The starting design was a 63-residue helical minibinder that laid its second and third helices against a helix of the target, a pyridoxamine 5'-phosphate oxidase family protein from an unclassified Streptomyces.

Target sequence: MRPDDGFRELDRQECLVLLVRAPVGRIVHTRHALPAVLPLNFSLDADSAVLLRTAADSDLARAVDGVVVAFEADEVDARAHSGWSVVVTGRATVVTDPVEHGRLSRTGPRSWVASPRDVFIRIEPELVTGRELVAGRAAHGVDIRP

Starting design: SFKNKFKNLTKKEKREAIRQLFRILRMIRRMLREEGGELSPQQIRVLYRMMKDAIKELIEVLR

A model of the two together, with the target as the first chain:
């Protein structure tokens, strides 16, 4: 049993629902034996995979293709002391199929500066974990908003 | 796959599963209600699929 620190663990489905509305997160990977973190736009595909969009000449795509990475998204309201965070861990692959690339160009993550030369990275949701900070009641276990 | 994955749960575990499924449905409803106009058709489709899956599981656990 964990101490009551105002956090509630989220199950997989709660995490995935929260990810639907978060437009930006950060990919975390290892580069030259060091942690590397990069904020990116993302979306969920219909099968709950995380989809990233990046520039065609990006070092990121080469660095993570075939590698297990983490992807984190969150939303925090510091004034209300509430929010959530979700981490998706899984293998990343660069999308090379032209049909799939076309589909993702139409329906996938939005880019601040979109280009038809963009590449897509797919992260399989092999492990999904998350926590919710519950405002004003977390230490006492009262759910005000259901 | 398992048609009755809730069959071997205790009464307490079934109540917790039901509670969790309703929590999921409330989250989806709130998101559609508060942000539905801001969501893309793809985001709405994903939420709808999640909602259908949660309802299906709820029916199974209540049988």
């Amino acid at each position: 049993m964990r101490p009551d620190d105002g956090f509630r663990e989220l199950d997989r489905q709660e995490c995935l629902v929260l990810l639907v509305r978060a437009p930006v997160g950060r990919i975390v990977h290892t580069r030259h034996a060091l942690p590397a973190v990069l904020p990116l736009n993302f979306s969920l595909d219909a099968d709950s995979a995380v989809l990233l969009r990046t520039a065609a000449d990006s070092d990121l795509a080469r660095a993570v293709d075939g590698v297990v990475v983490a992807f984190e998204a969150d939303e925090v309201d510091a004034r209300a002391h509430s929010g959530w965070s979700v981490v998706v861990t899984g293998r990343a692959t660069v999308v090379t199929d032209p049909v799939e690339h076309g589909r993702l160009s139409r329906t996938g993550p939005r880019s601040w500066v979109a280009s038809p030369r963009d590449v897509f990275i797919r992260i399989e949701p092999e492990l999904v974990t998350g926590r919710e900070l519950v405002a004003g009641r977390a230490a006492h276990g009262v759910d005000i908003r259901p | 796959s398992f048609k009755n994955k809730f069959k071997n749960l205790t009464k307490k575990e079934k109540r917790e599963a039901i509670r969790q499924l309703f929590r999921i449905l409330r989250m989806i409803r709130r998101m559609l209600r508060e942000e539905g106009g801001e969501l893309s058709p793809q985001q709405i489709r994903v939420l709808y699929r999640m909602m259908k899956d949660a309802i299906k599981e709820l029916i199974e656990v209540l049988r």

From binder helix 2, I24, M27, I28 and M31 covered target Q13, E14, V17, L18 and R21. Salt bridges flanked this patch, from binder R23 to target E14 and from binder E35 to target R21. From helix 3, Q43, L47 and M50 gathered around target V20, with Q43 hydrogen-bonding to its backbone and M50 also reaching target L16 and V17. All structures and outcomes here were computed rather than measured, so experiments might disagree.

Trial 1 made Q42H, which was predicted to raise affinity. The glutamine, on binder helix 3, had only grazed target T107, whereas the histidine hydrogen-bonded to the backbone of target L44. That probably gave the helix an extra anchor, on a strand beside the main patch. This variant became the incumbent, the best design so far and the base for further edits.

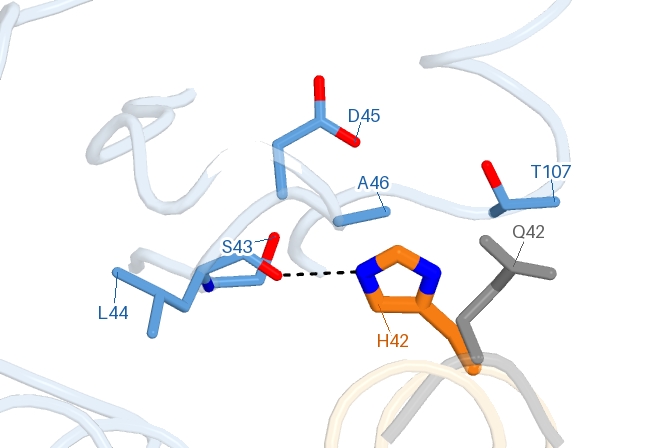
Q42H, with the old side chain in gray, the new one in orange, and target S43, L44, D45, A46 and T107 in blue. Throughout, dashed lines are the polar contacts of just the one model drawn; the discussion ignores those that don't recur across predictions.

In trial 2, Q43M appeared to leave the modelled binder far worse at binding. Methionine still lay against target V20 and reached target L44, but the hydrogen bond to the V20 backbone was gone, and binder E35 no longer packed against target R21. New nonpolar contacts nearby apparently could not replace the polar link made by the amide.

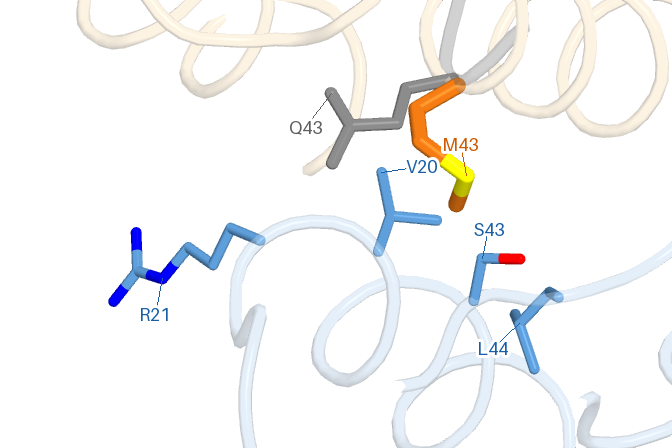
Q43M beside target V20, R21, S43 and L44.

The R23A variant of trial 3, set against the incumbent, was a weaker binder in the prediction. The helix 2 arginine had formed a salt bridge with target E14, while alanine made no lasting contact. The long, positive side chain seems to have been worth having despite the like charge of target R8 close by.

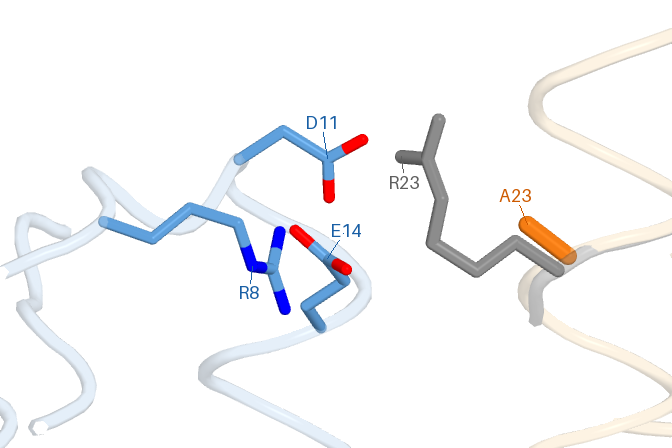
R23A with target R8, D11 and E14.

Trial 4 combined I28L, H42N and Q43V, and predicted affinity fell sharply. In the incumbent, I28 rested on target V17, while H42 and Q43 bonded to the backbone of target L44 and V20. The variant could not be placed reliably, so its contacts are unknown. Losing Q43 is a plausible cause, given trial 2, but the other edits may have contributed.

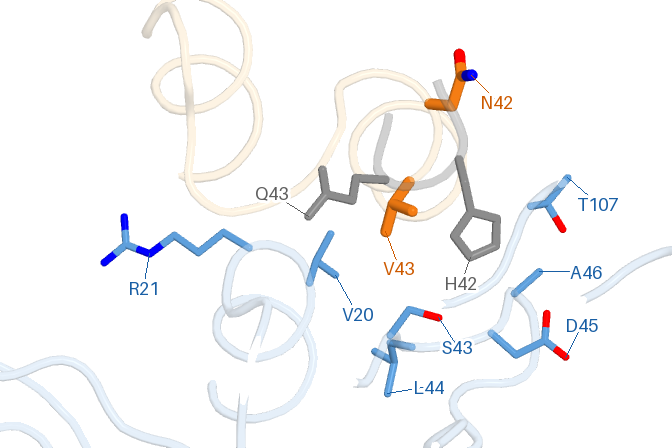
H42N and Q43V, laid onto the earlier design's pose, near target V20, R21, L44 and T107.

Trial 5 brought L21R, F22R and I24V to helix 2, and the computed effect on binding was favorable. Valine kept the isoleucine's contacts with target Q13 and E14, and binder positions 21 and 22 had no stable target contact before or after. The added positive charge may have suited the acidic stretch around target D11 and E14, but the contacts do not explain the gain. All three edits were carried forward.

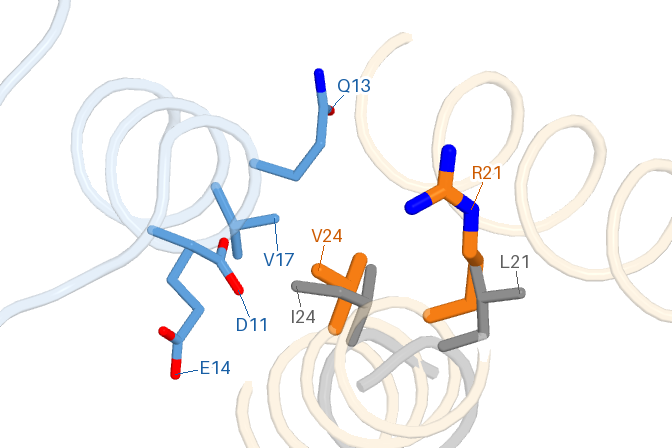
I24V and L21R with target D11, Q13, E14 and V17.

For trial 6, with R23L, Q43R and R45Q, binding was expected to be far weaker than the incumbent's. The edits removed the arginine that now bridged to target D11 and E14, the glutamine bonded to target V20, and an arginine that merely brushed target T107. No dependable pose emerged, though substitutions at binder positions 23 and 43 had each already been costly alone.

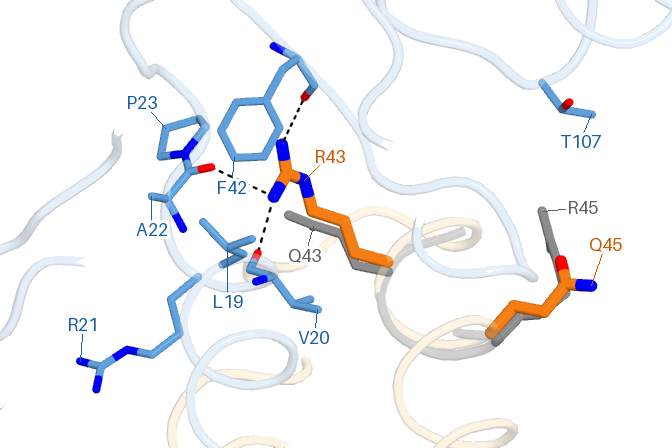
Q43R and R45Q with target L19, V20, R21 and T107.

Trial 7 made E35I, Q43L, R45T and L47I, which were predicted to lower affinity greatly. Binder I35 lost the salt bridge to target R21, L43 only skimmed target V20 with no hydrogen bond, and I47 lost steady contact with that valine. Position 45 stayed marginal, now near target A46. This end of the interface probably suffered from losing polar links and packing together.

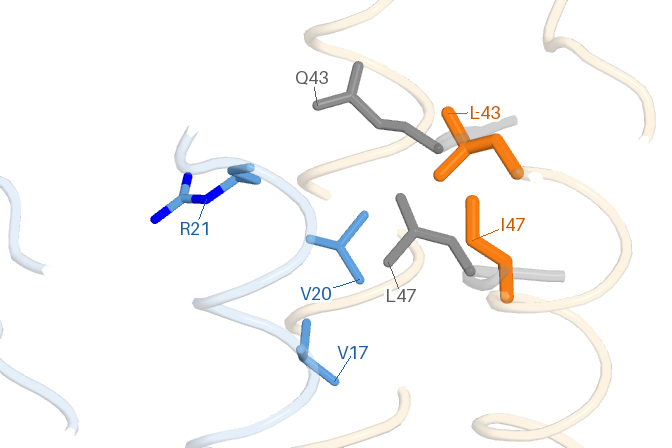
Q43L and L47I near target V17, V20 and R21.

In trial 8, Q20E, R45K, M50Q and K52E left modelled binding about where it was. Binder E20 put a like charge near target D11, while K45 and E52 had no steady partner. Q50 gave up target V20 but kept L16 and V17 and bonded to the L16 backbone. Meanwhile binder V46 picked up target V20, and binder E57 bonded to target Q13. Gains and losses may have cancelled, and the incumbent stayed.

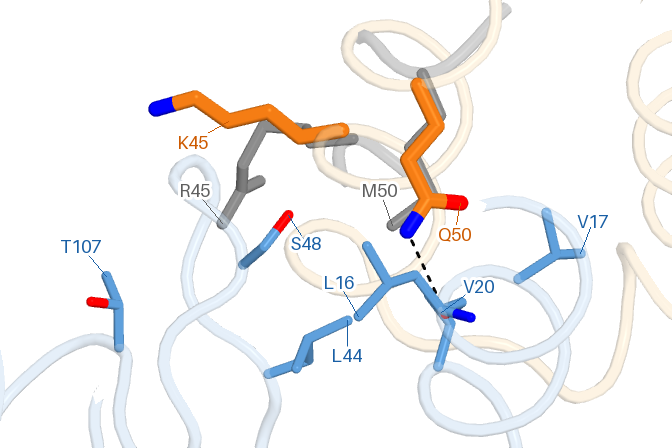
M50Q and R45K with target L16, V17, V20 and T107.

The Q20K variant of trial 9 was predicted to be roughly equivalent to the incumbent. Lysine lay against target D11 as the glutamine had, without forming a salt bridge. Binder R23 lost its own bridge to that aspartate and gained packing on target E14. The extra charge apparently brought no net benefit, and the edit was not adopted here.

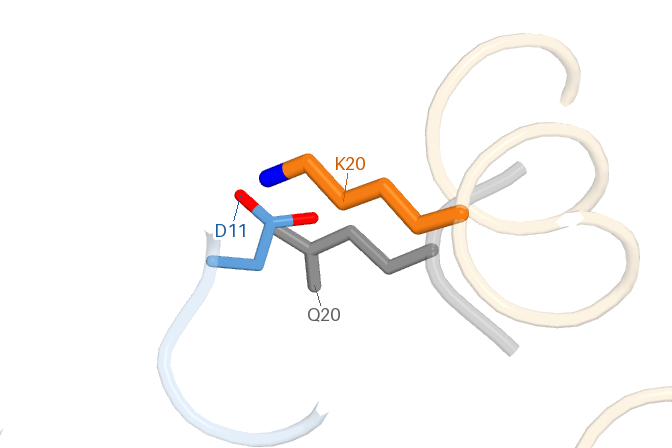
Q20K beside target D11.

Trial 10 combined F2L, Q20K, R49K and M51A, and predicted affinity increased. This time binder K20 did form a salt bridge with target D11, which binder R23 again gave up. K49 settled against target A46, where the arginine had made only glancing contact. Positions 2 and 51 had no steady target contact either way. Since Q20K alone had been neutral, the gain presumably needed at least one of its companions. All four entered the incumbent.

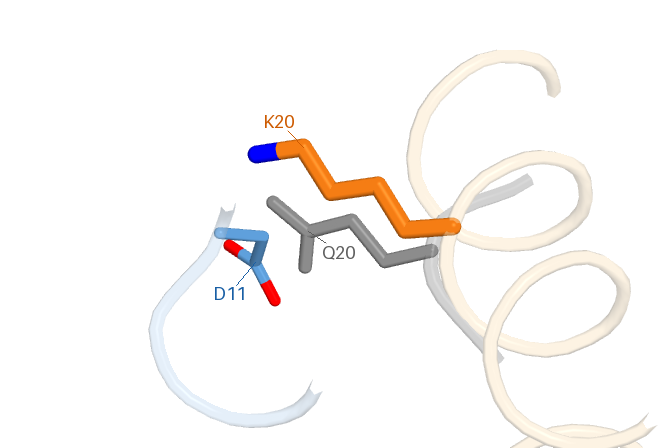
The Q20K edit of trial 10, with target D11.

For trial 11, with R23L, E35R and V46T, the expectation was weaker binding than the incumbent's. Leucine touched target E14 but could not pair with its charge. R35 reached a salt bridge with target E75 but sat close to the positive target R21, which now paired with binder E38. Position 46 moved from target A46 to V20. The new charge pairs may have been poorer substitutes for the original flanking ones.

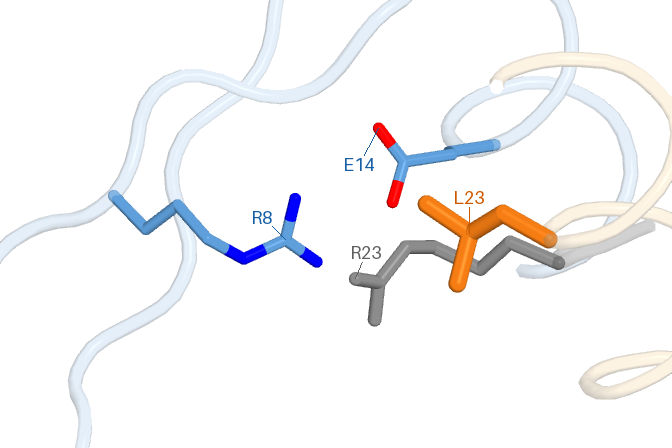
R23L with target R8 and E14.

Trial 12 made K20Y, which was predicted to reduce affinity. Tyrosine stayed against target D11 and bonded to the backbone of target Q13, but the salt bridge went, as did the contact between binder V24 and target E14. Charge alone is an incomplete explanation, because glutamine, lysine and, in combination, glutamate had earlier fared alike here. The bulky ring may also have disturbed neighboring packing.

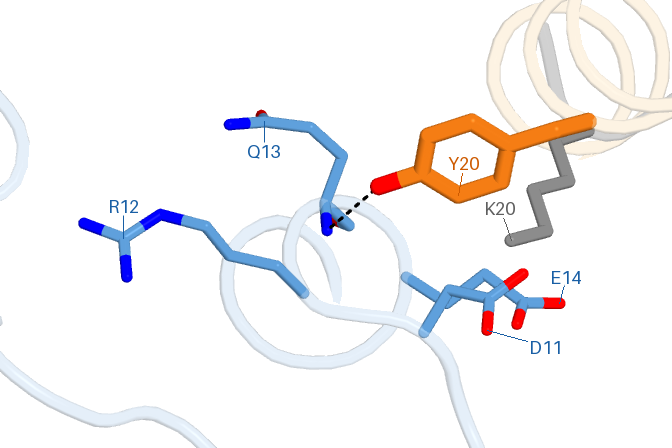
K20Y with target D11, R12, Q13 and E14.

In trial 13, M50I appeared to leave the modelled binder no better or worse at binding. Isoleucine held target L16 and V17 but not V20. As in trial 8, binder V46 took up that valine and binder E57 bonded to target Q13, while binder K49 left target A46. Compensation by neighbors may explain the tolerance at this position. The incumbent kept its methionine.

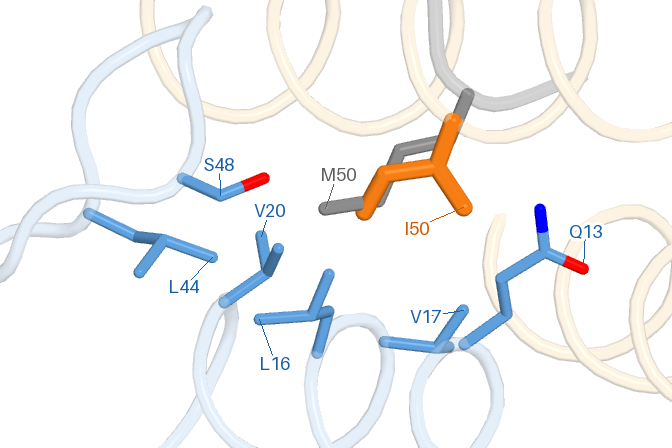
M50I among target Q13, L16, V17 and V20.

The M31W, H42V and K49I variant of trial 14, set against the incumbent, was a weaker predicted binder. Tryptophan kept target R21 but lost V17, and valine kept target T107 but lost the bond to the L44 backbone. Isoleucine stayed on target A46. Either loss could have mattered, and new salt bridges from binder R21 and R23 to target D11 and E132 did not rescue the variant.

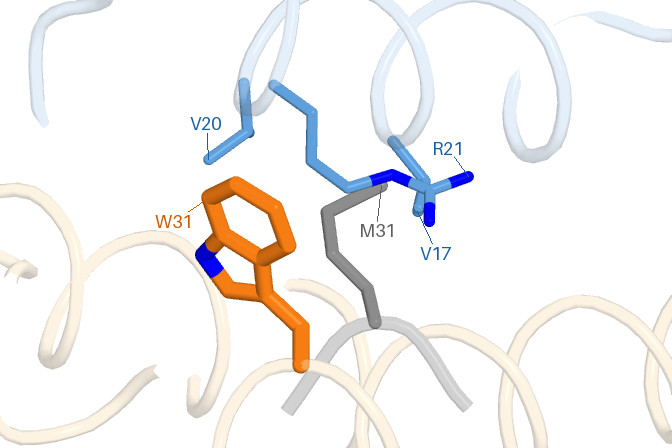
M31W with target V17, V20 and R21.

Trial 15 made P41D, and computed affinity was essentially maintained. Neither residue, near the start of binder helix 3, made a persistent contact with the target, which fits the lack of effect. The proline was retained.

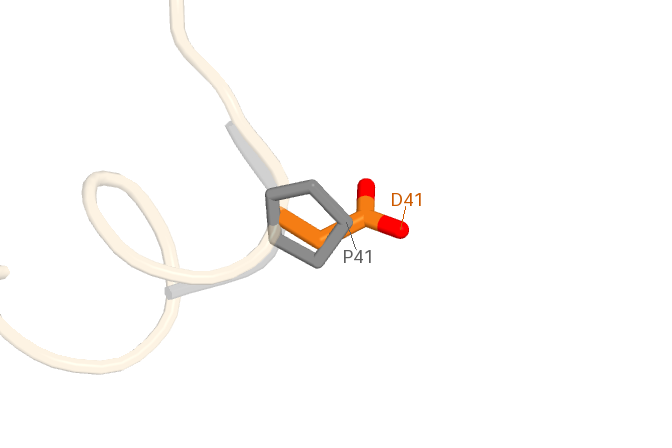
P41D, with no target residue close enough to be drawn.

Trial 16 introduced M27F, E35Y and V46Y, and the predicted effect on binding was strongly unfavorable. F27 added target L10 to the methionine's contacts, and Y46 spread across target V20, L44 and A46 and bonded to S48. However, Y35 lay on target R21 without a salt bridge, and binder H42 lost its bond to target L44. The aromatic rings seem to have gained surface contact at the expense of specific polar interactions.

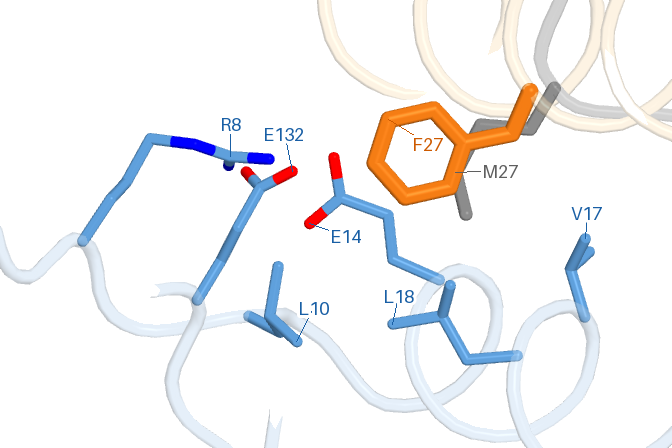
M27F with target L10, E14, V17 and L18.

For trial 17, with V24M, Q43E and V46T, binding was expected to fall below the incumbent's. M24 kept target Q13 but traded E14 for V17, and T46 left target A46 for faint contact with V20 and L44. E43 still touched target V20 but made no backbone hydrogen bond. Glutamate has nearly the shape of glutamine but lacks its donor group, which suggests that the donor matters, although this edit was not isolated.

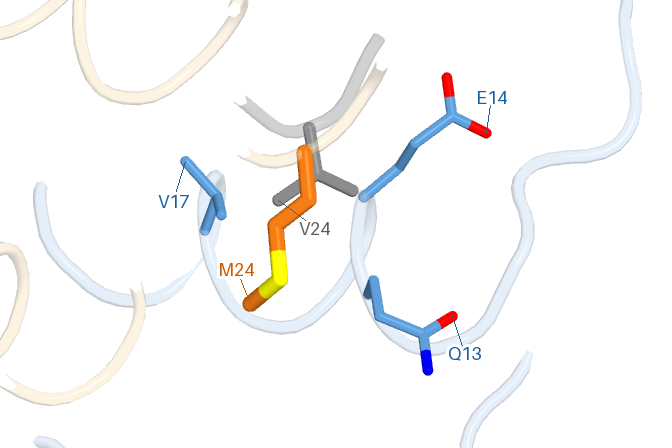
V24M with target Q13, E14 and V17.

In trial 18, R23E, M27G and L39I were predicted to cut affinity severely. None of the new residues held a steady contact. Glutamate reversed the charge that had paired with target E14, and glycine removed the side chain covering target E14, V17 and L18. The loop residue L39 had only grazed target R21. The binder shifted, losing its E35 salt bridge and Q43 hydrogen bond, so damage on helix 2 apparently spread across the interface.

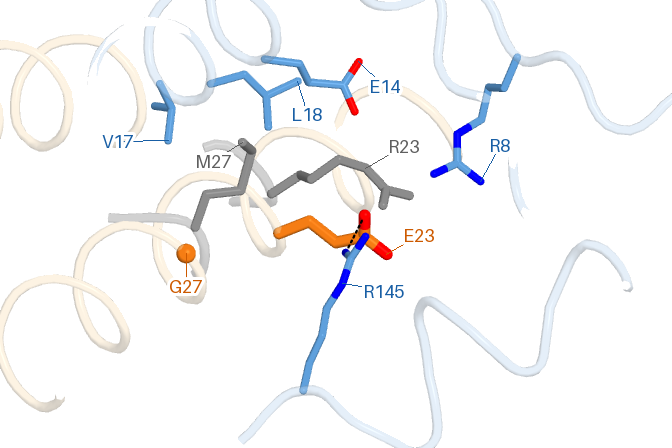
R23E and M27G with target R8, E14, V17 and L18.

The best design overall was the one from trial 10, carrying F2L, Q20K, L21R, F22R, I24V, Q42H, R49K and M51A. It was predicted to bind far better than the start, with a confidently modelled interface.

Final design: SLKNKFKNLTKKEKREAIRKRRRVLRMIRRMLREEGGELSPHQIRVLYKMAKDAIKELIEVLR

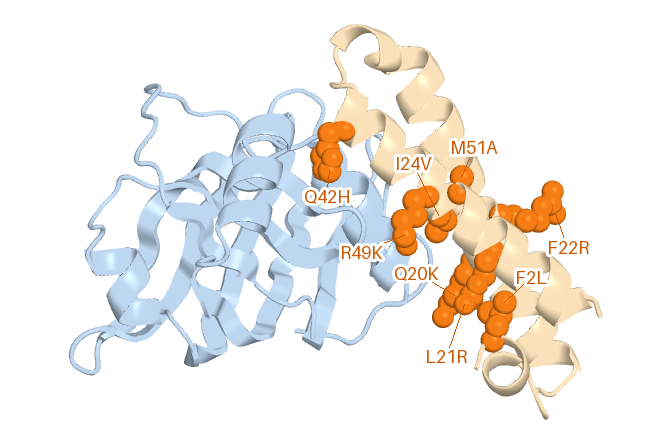
The final complex, with the target in pale blue, the binder in pale orange, and side chains that differ from the start as orange spheres.

The predictions favored a binder that covers target L16, V17, L18 and V20 with moderately sized nonpolar side chains, here M27, I28, M31, L47 and M50, with V24 alongside on target Q13 and E14. Position 50 was forgiving, and binder V46 and K49 added contact with target A46. Beside this patch, the predictions favored hydrogen bonds to the target backbone, above all from glutamine at binder position 43 to target V20, and also from histidine at 42 to target L44. At the ends they favored complementary charges: binder R23 against target E14 and, on less direct evidence, binder E35 against target R21 and binder K20 against target D11.

The changes to avoid were replacing binder Q43 or R23, since every variant that did so lost predicted affinity, and putting tyrosine at position 20. Removing the charge at 35, stripping the side chain from 27, and placing aromatics at 27, 31, 35 or 46 also looked unfavorable, although these were seen only in combination. Extra packing did not, in these models, make up for a lost polar anchor.